# Substitutions in a nanobody designed against CutA

The target is the divalent-cation tolerance protein CutA from Gammaproteobacteria.

Target sequence: MFQVVLCNCPSRVVAEQIAEQLVTEQLVACVNLVPGITSVYQWQGKIEKEDEVMLLIKTTAEIFDELSARIEALHPYEVPEVIALDIQQGNNAYLDWIAGSLK

Starting nanobody, numbered sequentially along its chain: QVQLQESGGGLVQAGGSLRLSCAASGFTFSESVMGWYRQAPGKEREFVAWIFKAGLTEYADSVKGRFTISRDNAKNTVYLQMNSLKPEDTAVYYCARVRMYGGKEYVYWGQGTQVTVSS

All structures and binding outcomes here are computed predictions rather than measurements.

## Glu58 to His

Where does changing the nanobody's Glu58 to His leave us relative to the starting sequence, our first working design? Behind it in predicted binding. Glutamate hydrogen-bonds to target Ser11 and rests against target Val13, whereas histidine keeps only the Val13 contact. The missing bond is a plausible cause, although binder Leu56 and Tyr106 also lose contacts.

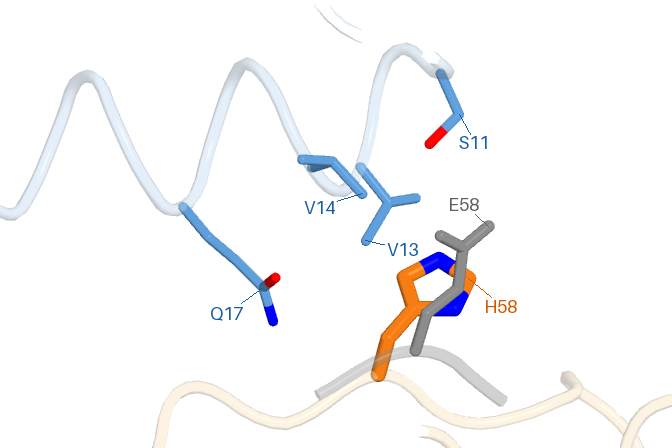
Glu58 to His, with the old side chain in gray, the new one in orange, and target Ser11, Val13, Val14 and Gln17 in blue. Dashes in these pictures mark polar contacts in a single prediction; the text follows the consensus of the predictions, so the two can differ.

## Arg99 to Tyr

Is it true that the Arg99 to Tyr variant and the working design bind about equally? No, the variant is predicted to bind worse. In the binder's CDR3 loop, arginine lies along target Glu78 and forms a salt bridge with it. Tyrosine has no positive charge and only grazes that glutamate. New contacts from binder Tyr101 and Lys104 apparently do not compensate.

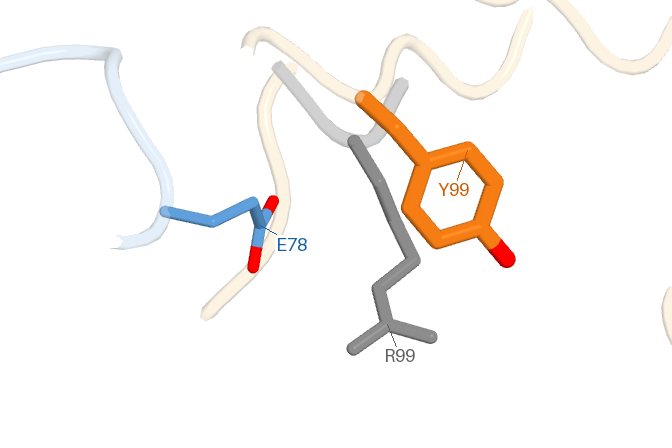
Arg99 to Tyr beside target Glu78.

## Val33 to Trp

Should Val33 to Trp count as a gain in binding? No, it brings a large predicted loss. This small CDR1 side chain sits against target Pro76. With tryptophan, the complex cannot be modelled reliably, so we have no new contacts to read. The double ring may simply be too big for the space.

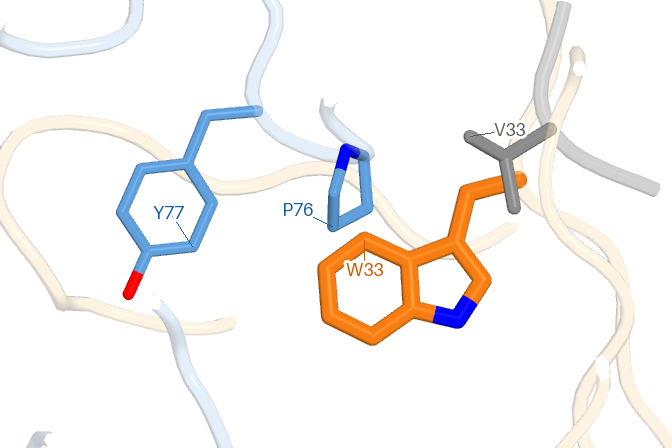
Val33 to Trp near target Pro76 and Tyr77.

## Phe52 to Trp

Is Phe52 to Trp likely to harm binding? Yes, it is predicted to. Either aromatic side chain at this CDR2 position meets target Val14 and Pro76. Nearby, however, binder Lys53 loses its hydrogen bond to the backbone of target His75, and binder Leu56 leaves target Ile18. The larger ring may fit less comfortably, though these shifts do not establish the cause.

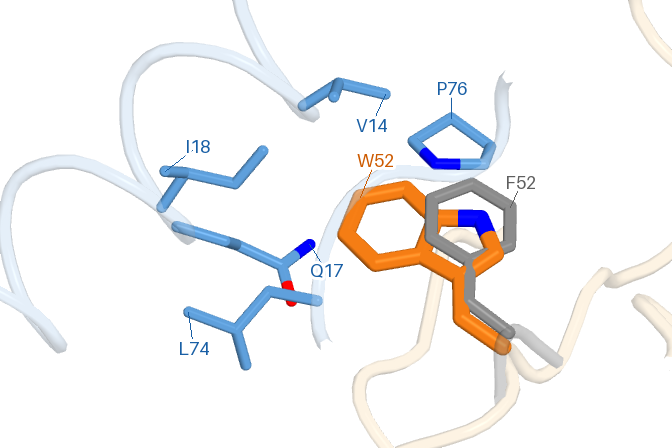
Phe52 to Trp among target Val14, Gln17, Ile18, Leu74 and Pro76.

## Leu56 to Phe

Where would you place Leu56 to Phe against the working design? About level in predicted binding, so leucine stays. Both side chains reach from CDR2 to target Gln17, Ile18 and Leu74, suggesting that this largely nonpolar helical surface accepts either. Binder Lys53 again loses its bond to target His75, so that loss alone is a weak explanation for the previous result.

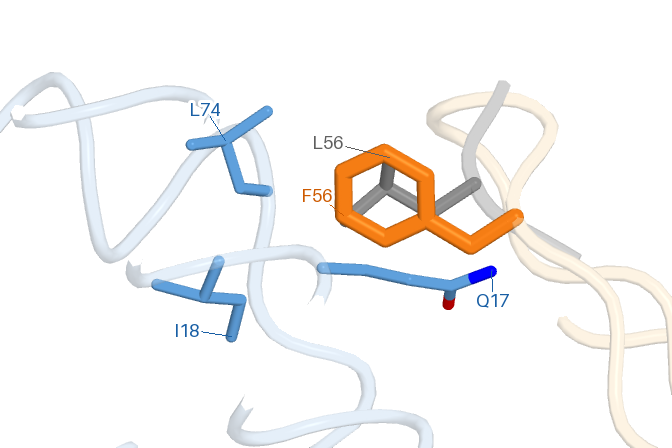
Leu56 to Phe with target Gln17, Ile18 and Leu74.

## Gly102 to Phe

Suppose I say that Gly102 to Phe leaves binding about the same: true or false? True, as modelled, and glycine is retained. The backbone hydrogen bond at this CDR3 position switches from target Tyr77 to target Tyr41, which the new ring also touches. Binder Leu56 and Tyr106 lose contacts, perhaps offsetting the added packing.

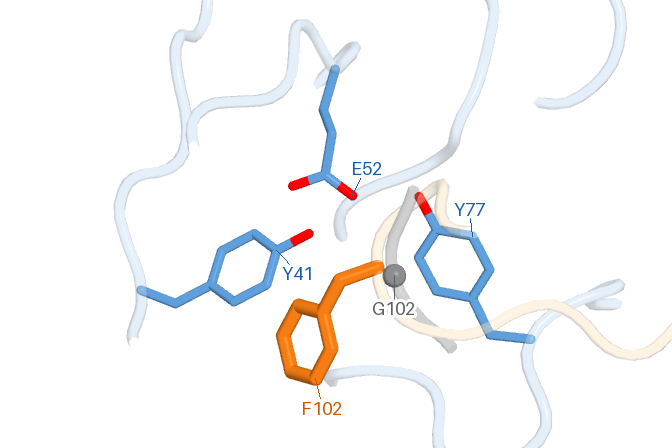
Gly102 to Phe near target Tyr41, Glu52 and Tyr77.

## Tyr101 to Thr

Does the Tyr101 to Thr variant gain binding? No, its computed binding is weaker. Tyrosine in CDR3 spans target Trp43 and Glu78, while the shorter threonine reaches only Trp43. Binder Lys53, Leu56 and Tyr106 also give up contacts. A broad ring seems better suited to covering this stretch of surface.

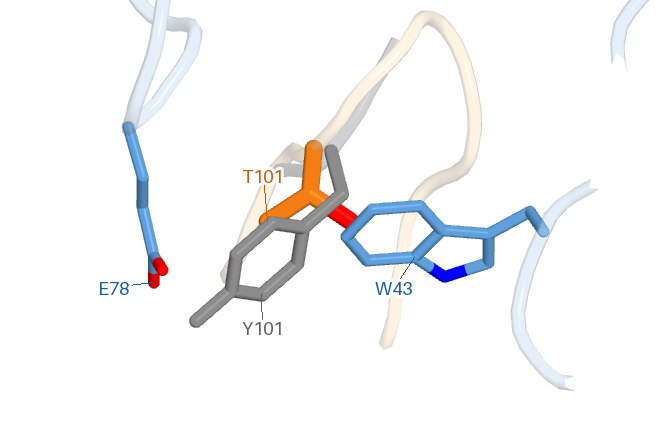
Tyr101 to Thr beside target Trp43 and Glu78.

## Ala54 to Glu

Would you expect Ala54 to Glu to hurt binding? It is predicted to help, and this variant becomes the working design. Alanine in CDR2 touches target Leu74. Glutamate instead lies against target Ala73 and forms a salt bridge with Arg70 on the same helix. A longer, polar side chain appears to suit this spot, even though binder Leu56 loses touch with target Ile18.

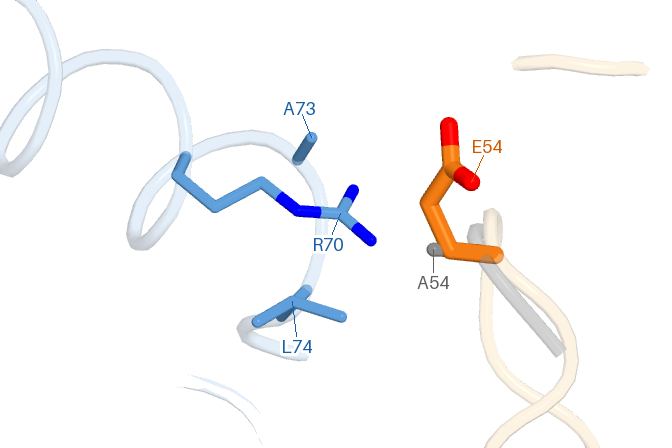
Ala54 to Glu with target Arg70, Ala73 and Leu74.

## Gly102 to Arg

Where does Gly102 to Arg stand relative to the working design, which now carries Glu54? Ahead in predicted binding, so Arg102 is carried forward too. Arginine settles against target Ser39, Tyr41, Glu50, Glu52 and Tyr77 and forms salt bridges with target Glu52 and Glu81. Its backbone hydrogen bond goes to Tyr41, where glycine's went to Tyr77. Elsewhere, binder Leu56 regains target Ile18, while binder Glu58 and Tyr106 shed contacts.

Recall that phenylalanine made the same backbone bond without a benefit. The likely advantage is therefore arginine's reach and positive charge in an acidic patch.

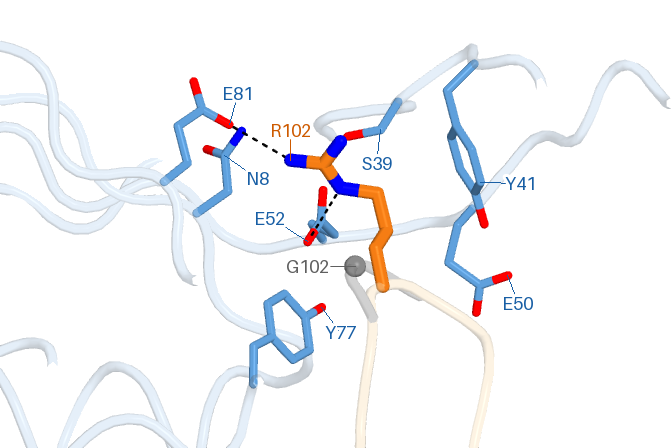
Gly102 to Arg among target Asn8, Ser39, Tyr41, Glu50, Glu52, Tyr77 and Glu81.

## Phe52 to Tyr

Would you agree that the Phe52 to Tyr variant binds about as well as the working design? The prediction is that it binds far worse. The ring still meets target Val14 and Pro76, but binder Glu58 loses its hydrogen bond to target Ser11, and binder Leu56 parts from target Ile18. The added hydroxyl may be hard to accommodate in nonpolar surroundings. Together with the tryptophan result, this suggests little room for anything beyond phenylalanine.

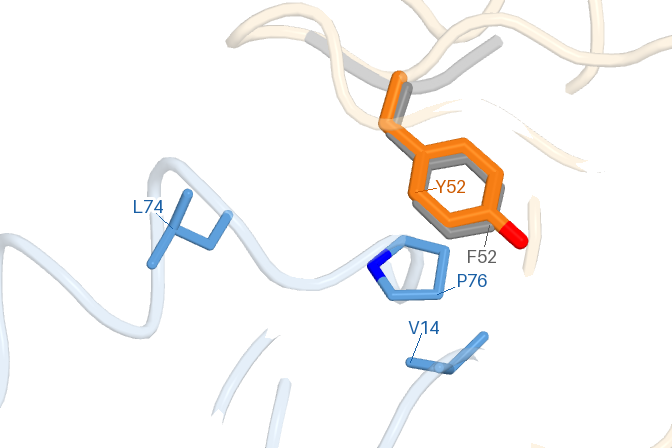
Phe52 to Tyr near target Val14, Leu74 and Pro76.

## Met100 to Tyr

Can we call Met100 to Tyr a gain-of-binding substitution? No, predicted binding falls sharply. Methionine in CDR3 lies against target Pro76 and Tyr77, and its backbone hydrogen-bonds to that of target Glu78. Tyrosine preserves all this and adds target Pro10, but binder Arg102 loses its packing against target Ser39, Glu50 and Glu52. The rigid ring may gain its contact at a neighbor's expense.

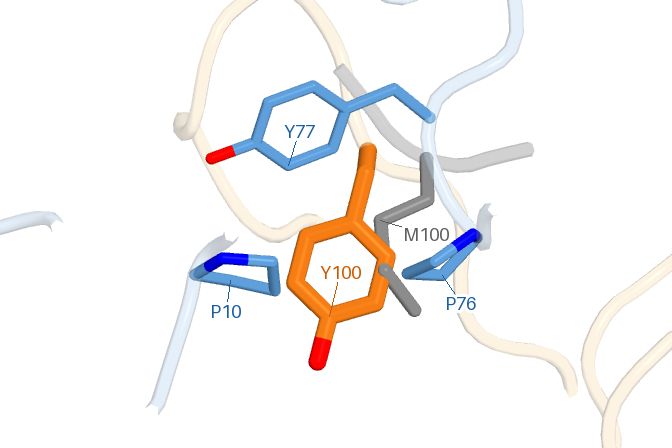
Met100 to Tyr with target Pro10, Pro76 and Tyr77.

## Met100 to Lys

Is Met100 to Lys likely to be damaging? Yes, the predicted loss is large. Lysine keeps methionine's contacts with target Pro76, Tyr77 and Glu78, so the contacts do not explain the result. One possibility is the cost of partly burying a charge with no salt bridge. Taking both substitutions together, this position seems to need a side chain that is flexible as well as nonpolar.

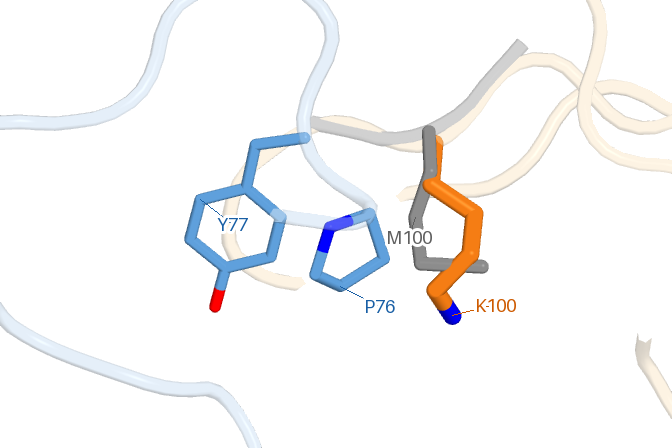
Met100 to Lys beside target Pro76 and Tyr77.

## Lys104 to His

How does Lys104 to His compare with the working design? It comes out ahead in modelled binding, and His104 is kept. Lysine in CDR3 touches target Trp43 and Glu48, forming a salt bridge with the latter. Histidine gives up Glu48 but both rests against Trp43 and hydrogen-bonds to it. A compact polar ring beside the tryptophan may be worth more than a charge pair made by a flexible chain.

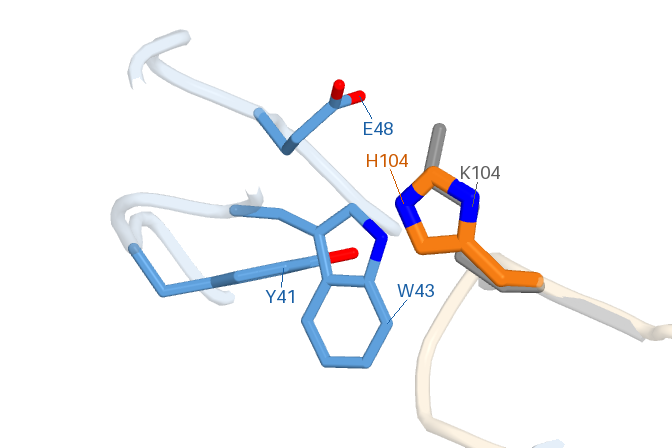
Lys104 to His near target Tyr41, Trp43 and Glu48.

## Glu54 to Leu

Is it true or false that Glu54 to Leu leaves binding about equal to that of the working design? False, it is predicted to be far weaker. Leucine loses target Arg70 and Ala73 and touches target Leu74, as alanine did. Farther away, binder Tyr106 loses its hydrogen bond to target Trp43, while binder His104 gains one to target Glu48. Size alone seems insufficient at position 54, which points toward polarity.

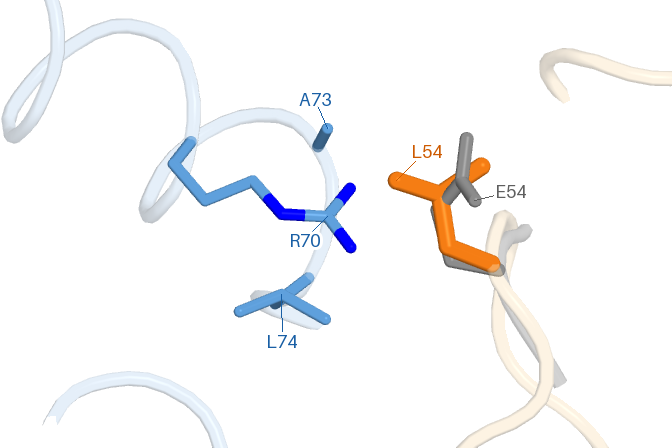
Glu54 to Leu with target Arg70, Ala73 and Leu74.

## Gly103 to Lys

Should Gly103 to Lys be considered a gain? No, its predicted effect on binding is about neutral, and glycine stays. Glycine in CDR3 only brushes target Tyr41 and Glu50. Lysine hydrogen-bonds to the backbones of target Pro10 and Asp51 and lies against target Pro10, Glu50 and Tyr77. Binder His104 gains contacts as well. Yet binder Arg102 loses its backbone bond to target Tyr41 and its packing with target Ser39 and Glu50, so the gains and losses may cancel.

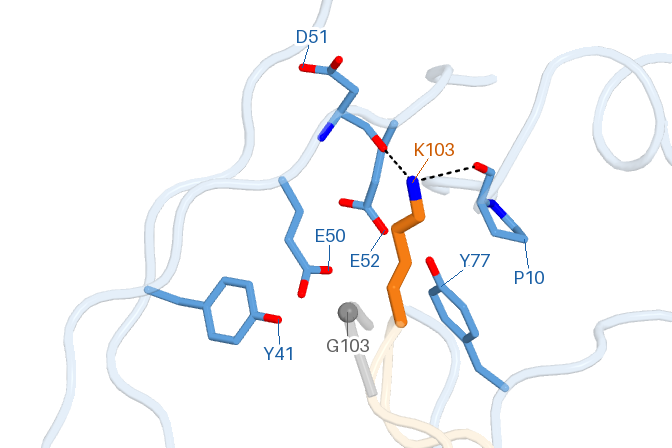
Gly103 to Lys among target Pro10, Tyr41, Glu50, Asp51, Glu52 and Tyr77.

## Leu56 to Ala

Would Leu56 to Ala be harmful? Yes, computed binding is much weaker. Alanine still touches target Gln17 but falls short of target Ile18 and Leu74, and binder Glu58 loses its bond to target Ser11. Since phenylalanine was tolerated, this position probably needs enough hydrophobic bulk to cover the patch.

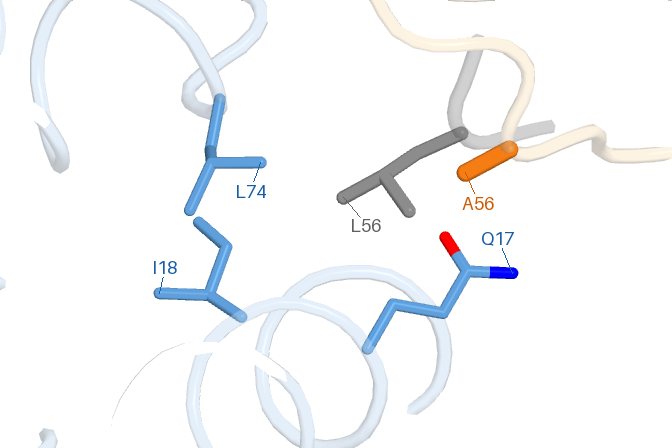
Leu56 to Ala beside target Gln17, Ile18 and Leu74.

## Glu54 to Gln

Where does Glu54 to Gln stand against the working design? About level in predicted binding, so glutamate stays. Glutamine keeps the contact with target Ala73 but makes no salt bridge with target Arg70. That refines our reading of Ala54 to Glu: the charge appears dispensable, and what the favored residues share is a polar side chain of similar length lying against Ala73.

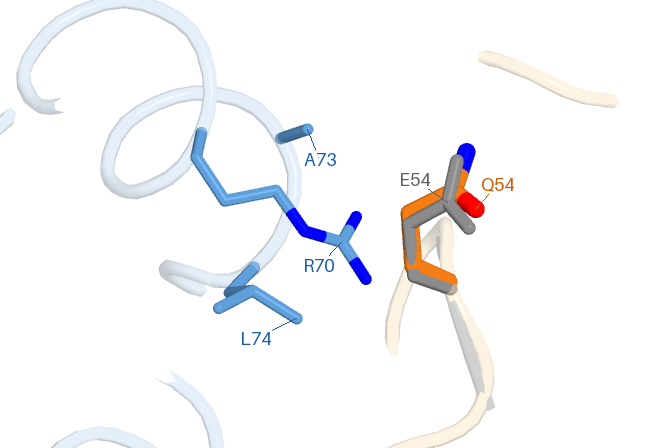
Glu54 to Gln with target Arg70, Ala73 and Leu74.

## What CutA wants from a binder

The best design overall combines Ala54 to Glu, Gly102 to Arg and Lys104 to His. It is predicted to bind far better than the starting nanobody, and its interface is modelled with confidence.

Final sequence: QVQLQESGGGLVQAGGSLRLSCAASGFTFSESVMGWYRQAPGKEREFVAWIFKEGLTEYADSVKGRFTISRDNAKNTVYLQMNSLKPEDTAVYYCARVRMYRGHEYVYWGQGTQVTVSS

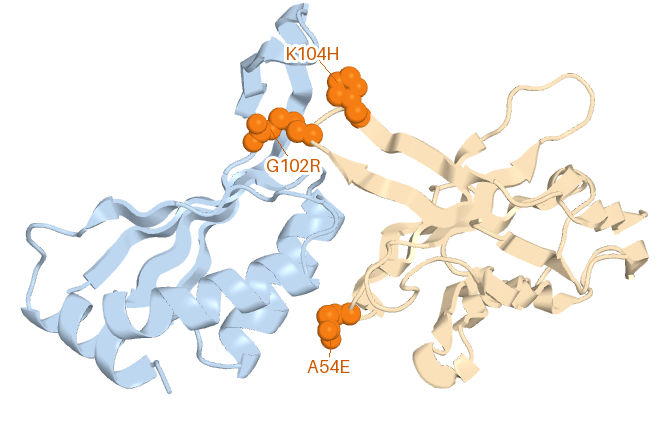
The whole final complex, with the target in pale blue, the binder in pale orange and the side chains that differ from the start as orange spheres.

The predictions favor a closely fitted nonpolar center, with binder Val33, Phe52 and Met100 gathered around target Pro76. Along the target's helices, they favor a sizable hydrophobic residue at binder position 56, either Leu or Phe, and a polar one at 54, either Glu or Gln. Binder Glu58 hydrogen-bonds to target Ser11 and is preferred over histidine. Binder Lys53 and the backbone of Thr57 also supply hydrogen bonds, though neither position is varied here.

In CDR3, the predictions favor arginines facing the target's acids: binder Arg99 at Glu78, and binder Arg102 at Glu52 and Glu81. Around target Trp43 they favor rings, with binder Tyr101 and His104 joined by the unvaried Tyr106.

They argue against extra bulk at binder positions 33 and 52, tyrosine or lysine at 100, leucine at 54, and small side chains at 56 and 101. They also caution against choosing a substitution for its new contacts alone, since what its neighbors lose may matter just as much.